The surface this nanobody covered is made of a few beta strands, a neighbouring helix with the loop that follows it, and the C-terminal tail of its target, an SseB protein N-terminal domain-containing protein from Actinomycetaceae.

The target sequence: MPKHSFESLQARLSQSVNANEAGQTLPQTATALALPDPAQRLVSLVEALENERLLVPAVVEGAACEDGDVALTDTDQGPAVVAFTSAETMKSWDSAARPIPMPARRVAMLAVAQASGRLVIDEGQTGIRIPRPATVALAHGDRWLPAWQDRELLEELARLVTPRIAFVKPLPSAGATLRVAVGIVQGASKEDLTRDLQRIAAAPRLRPAAELVEIVPTLVTQA

The starting nanobody (VHH), 121 residues long: EVQLVESGGGVVQPGGSLRLSCAASGFTSDIQAMYWYRQAAGIERELIASIGVGDITYYVDSVKGRFTISRDNSENTMYLQMNSLRAEDTGLYYCAAVDFDERTLEAEQYWGQGTLVTVSS

Residues are numbered sequentially along each chain, without an antibody numbering scheme. All structures and binding effects here were computed, and none was measured.

In the starting model, the binder's CDR3 loop lay across the target's strands and made backbone hydrogen bonds with its tail. CDR1 also reached the strands, while CDR2 met the helix. Each variant was built on the best design so far, the current lead, and compared with it.

The first mutation, E108->R, replaced a CDR3 glutamate that rested against the target's terminal residue, A223. Predicted binding was enhanced in this mutant, and it became the current lead. The arginine only grazed target V220, T221 and A223, so its contacts did not explain the gain.

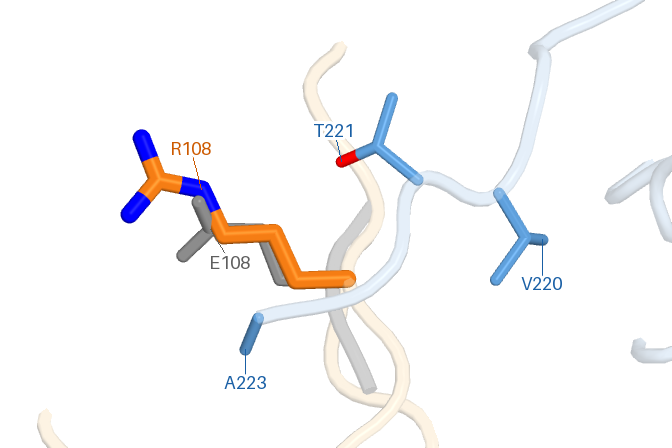
E108->R beside target V220, T221 and A223, with the old side chain in gray, the new one in orange and target residues in blue. Here and below, any dashes link polar atoms that lie close in one sampled model; only those that persist from model to model count as bonds in the text.

E102->R reversed the charge of a CDR3 glutamate that lay against target K169 and L171 and formed a salt bridge with the lysine. My read of the prediction was a probable loss in affinity, and the lead kept E102. The arginine merely brushed target P172, and binder L47 and Y58 lost contact with target P163. The likely cause was trading a salt bridge for a positive charge near a lysine.

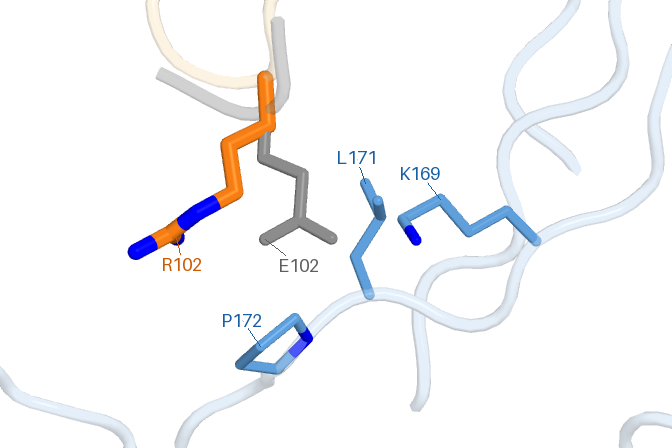
E102->R with target K169, L171 and P172.

F100->I changed a CDR3 phenylalanine that spread across target F167, K169, L171, A181 and T218. With isoleucine present, the binder's hold was predicted to loosen, so the mutation was dropped. I100 reached only F167 and K169, although binder L105 picked up contact with target L171. Isoleucine is hydrophobic too, but its shorter, branched shape probably could not cover what the flat ring had.

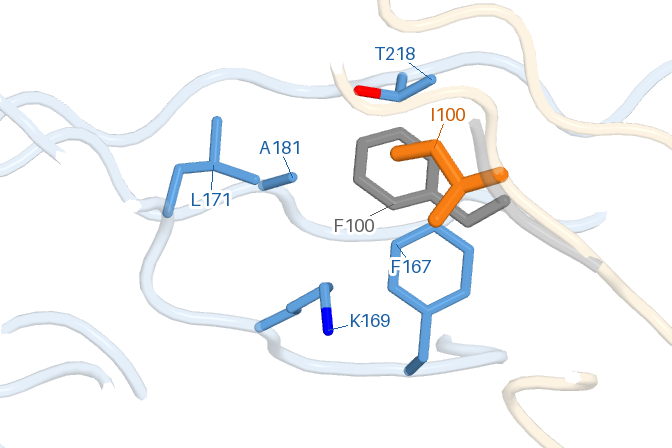
F100->I among target F167, K169, L171, A181 and T218.

V98->Y + F100->L altered that same phenylalanine along with a CDR3 valine that sat against target F167 and V220. In this variant the modelled hold was far weaker, and the lead stood. Each new side chain touched only F167, while binder Q32 lost its packing against target F167 and binder E102 its packing against target K169. A bulky tyrosine may have fitted poorly, or leucine may have left the patch underfilled, but their effects could not be separated.

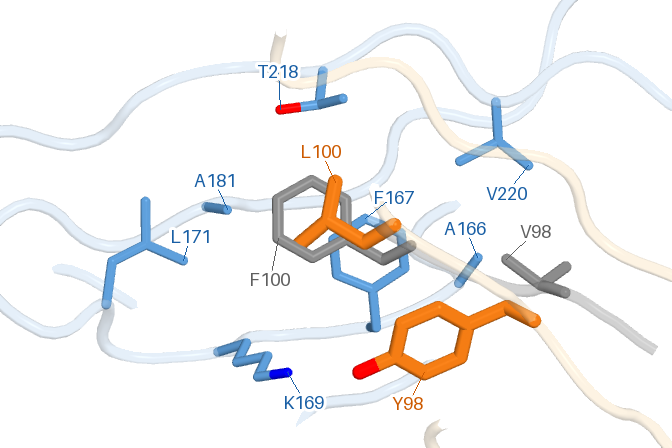
V98->Y + F100->L with target residues including F167, K169, L171 and V220.

In CDR2, V53->Y replaced a valine in glancing contact with L154 and A158 on the target helix. Introducing it improved computed binding, and Y53 joined R108 in the current lead. The tyrosine did no more than skim A158, which left no clear structural reason for the improvement.

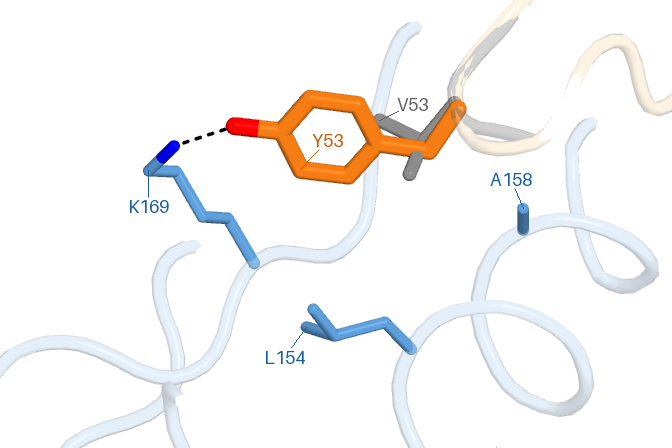
V53->Y with target L154, A158 and K169.

V98->K + E106->H changed two CDR3 residues. In the current lead, V98 nestled against target A166, F167 and V220, whereas E106 had no consistent partner. The pair appeared highly detrimental to predicted binding and was discarded. K98 kept A166 and V220 but lost F167, and H106 scarcely reached target T218. Binder Y35 also lost a hydrogen bond to the backbone of target A166, and binder L47 and Y58 came off target P163. Placing a charge in a hydrophobic spot was a plausible cost, though the histidine may have contributed.

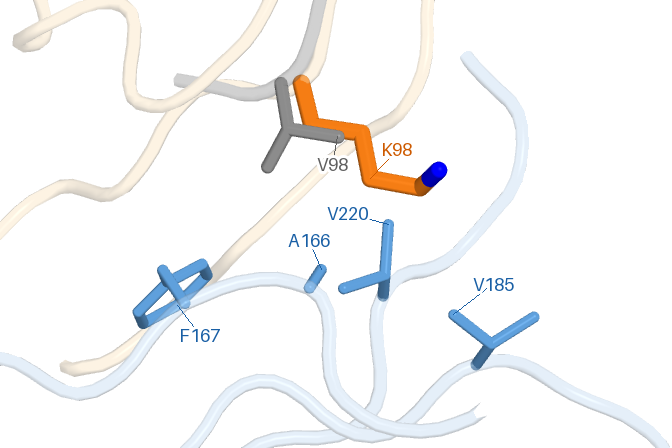
V98->K with target A166, F167, V185 and V220.

R108->K exchanged one positive side chain for another, at a position where the lead's arginine by now leaned on target A223. The mutant's predicted binding was essentially preserved, and the lead retained arginine. Lysine made only faint contact with target V220, T221 and A223, which suggested that arginine's particular shape mattered little.

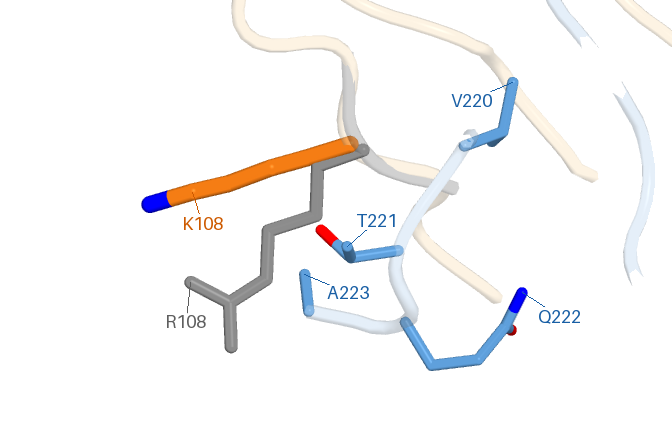
R108->K beside target V220, T221, Q222 and A223.

I56->Q + Q109->Y involved both ends of the interface. I56 in CDR2 lay on target E155, A158 and R159. Q109 in CDR3 made backbone-to-backbone hydrogen bonds with target T221 and A223, and also hydrogen-bonded to Q222. I read the prediction as a large probable loss in affinity, and neither mutation was kept.

The binder adopted a different pose, with Q56 making no steady contact and Y109 sitting at another site, among target R132, A201, R207, E211 and V213. Those new contacts probably reflected a loss of support for the original pose, through either mutation or both.

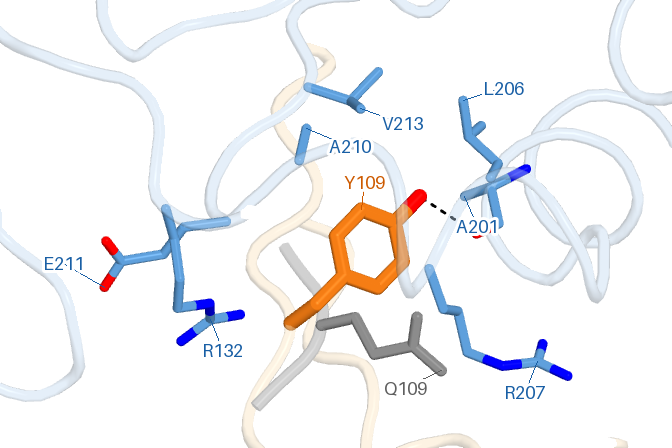
Q109->Y, with the old binder laid onto the new pose, near target residues including R132, A201, R207, E211 and V213.

F100->D put a small acid in place of the ring that spanned target F167, K169, L171, A181 and T218. With aspartate there, the hold was expected to loosen sharply, and the lead was unchanged. No reliable pose emerged, so there were no new contacts to interpret. Aspartate presumably gave up the ring's packing while adding a charge that is costly to bury, even with a target lysine nearby.

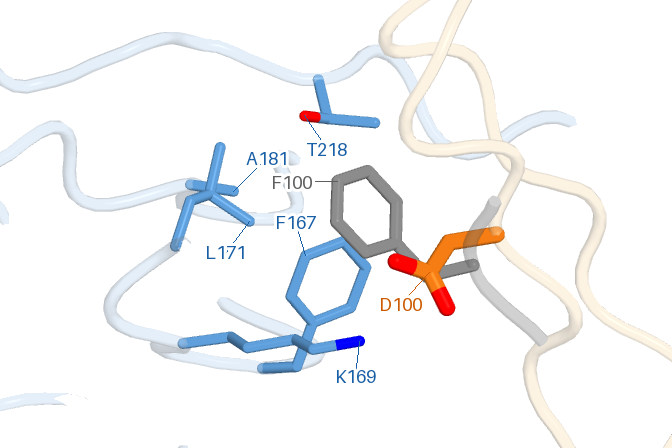
F100->D with target F167, K169, L171, A181 and T218.

G52->Y + G54->F added aromatic side chains at two CDR2 glycines, neither of which had any lasting contact with the target. In this variant the predicted hold was stronger, and both mutations entered the current lead. Y52 settled against target V161 and A166 and hydrogen-bonded to the backbone of T162. F54 lay along the target helix, on R151, L154, E155 and A158.

Long charged side chains such as arginine and glutamate have hydrocarbon stems that a ring can rest on. The added coverage probably outweighed the loss of the hydrogen bond from binder Y35 to target A166, though each ring's share was unknown.

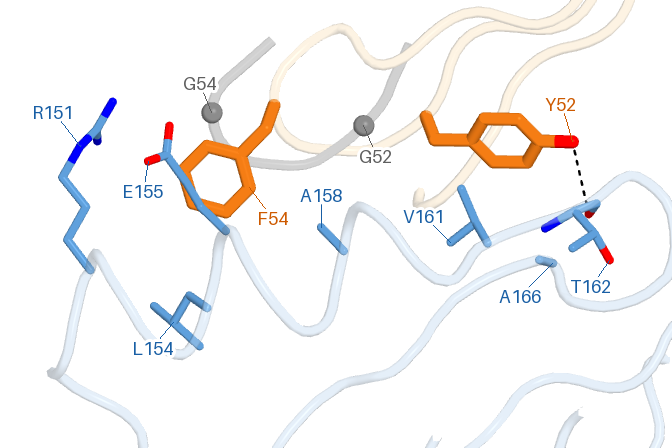
G52->Y + G54->F with target R151, L154, E155, A158, V161, T162 and A166.

R103->Y + R108->D replaced two CDR3 arginines, the first with no regular target contact and the second resting on target A223. When both were introduced, computed binding stayed about the same, and the lead remained as it was. Y103 lightly touched target D37, and D108 hydrogen-bonded to target T221. Since an acid was tolerated at 108, at least in this pairing, the earlier gain from replacing glutamate was hard to attribute to charge alone.

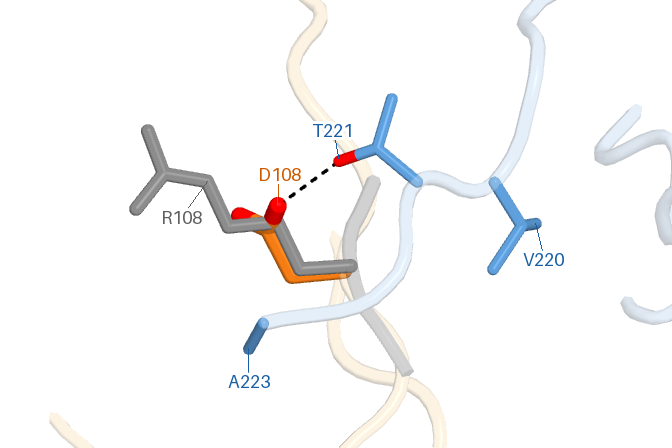
R108->D beside target V220, T221 and A223.

A33->Y + A107->M enlarged two alanines. A33 in CDR1 just reached target A166, while A107 in CDR3 fitted against target F167 and V220 and hydrogen-bonded through its backbone to T221. The combination appeared strongly detrimental to modelled binding and was not carried forward.

Y33 met target F167, and M107 kept the alanine's contacts while adding target G183 and T218. Other contacts shifted in both directions. Binder Y35 regained its hydrogen bond, for example, but binder Q32 left target F167, binder L47 left target P163, and binder Y52 lost its bond to target T162. Crowding around F167 was a possible cause, although the contacts did not clearly account for so large a drop.

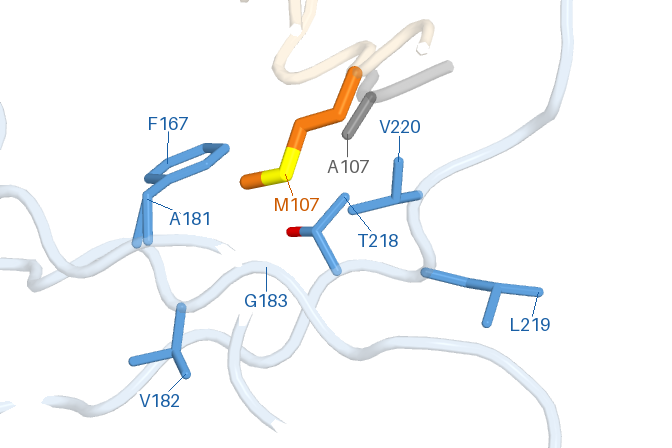
A107->M with target residues including F167, G183, T218 and V220.

R108->K came up again, now in the lead carrying Y52 and F54, where the arginine still lay against target A223. Predicted binding was preserved in the mutant, and arginine stayed. As before, lysine only skirted target V220, T221 and A223, consistent with a position that had little packing to lose.

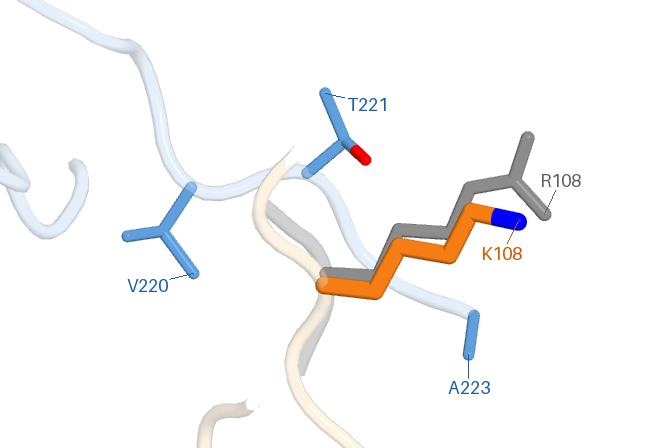
R108->K with target V220, T221 and A223.

Y52->G + F54->W removed the tyrosine that touched target V161, T162 and A166, and enlarged the ring lying on target R151, L154, E155 and A158. My read of this prediction was a probable steep loss in affinity, and the lead kept Y52 and F54. G52 made no stable contact, and W54 held on to R151, L154 and E155 but not A158. Losing the tyrosine's packing and hydrogen bond was a likely factor, though tryptophan may also have suited the helix less well.

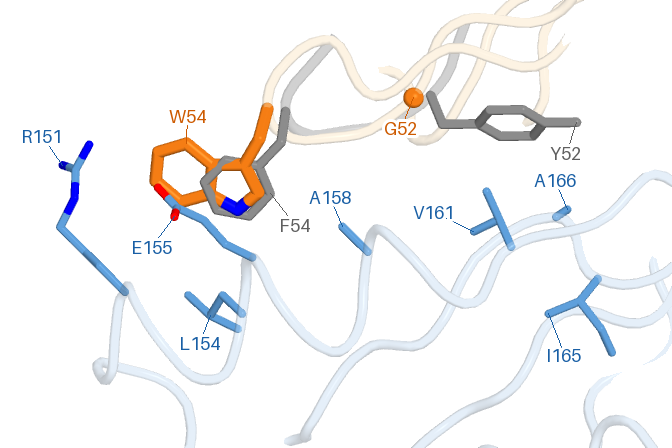
Y52->G + F54->W with target residues including R151, L154, E155, A158, V161 and A166.

The best design overall carried G52->Y + V53->Y + G54->F + E108->R. It was predicted to bind far better than the starting nanobody, and its interface was modelled with confidence.

Its sequence: EVQLVESGGGVVQPGGSLRLSCAASGFTSDIQAMYWYRQAAGIERELIASIYYFDITYYVDSVKGRFTISRDNSENTMYLQMNSLRAEDTGLYYCAAVDFDERTLEARQYWGQGTLVTVSS

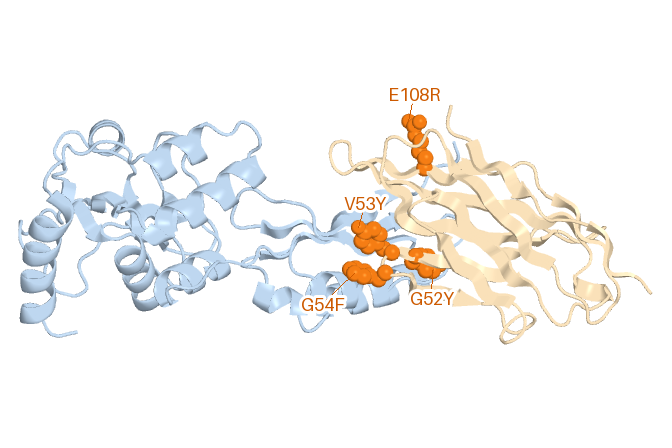
The whole final complex, with the target in pale blue, the binder in pale orange and the side chains that differ from the start as orange spheres.

Against this target, the predictions favored a close hydrophobic fit over the strands around target F167. In the binder, that meant phenylalanine at 100, flanked by the compact V98 and A107, with glutamate at 102 to pair with target K169. The backbones of binder A107 and Q109 held the target's tail. On the helix and its adjoining loop, the favored CDR2 had Y52 and F54 together, alongside the hydrophobic I56. Tyrosine at 53 helped for less obvious reasons, as did replacing the glutamate at 108, where arginine and lysine served about equally.

The changes to avoid, by these predictions, were a smaller or acidic residue at binder position 100 and a positive charge at 102. Paired mutations also fared badly when they put bulk or charge at 98, enlarged 33 and 107, replaced I56 and Q109, or removed Y52 while enlarging F54. Extra aromatic bulk paid off in CDR2, beside the target helix, while the residues around target F167 did best as they were.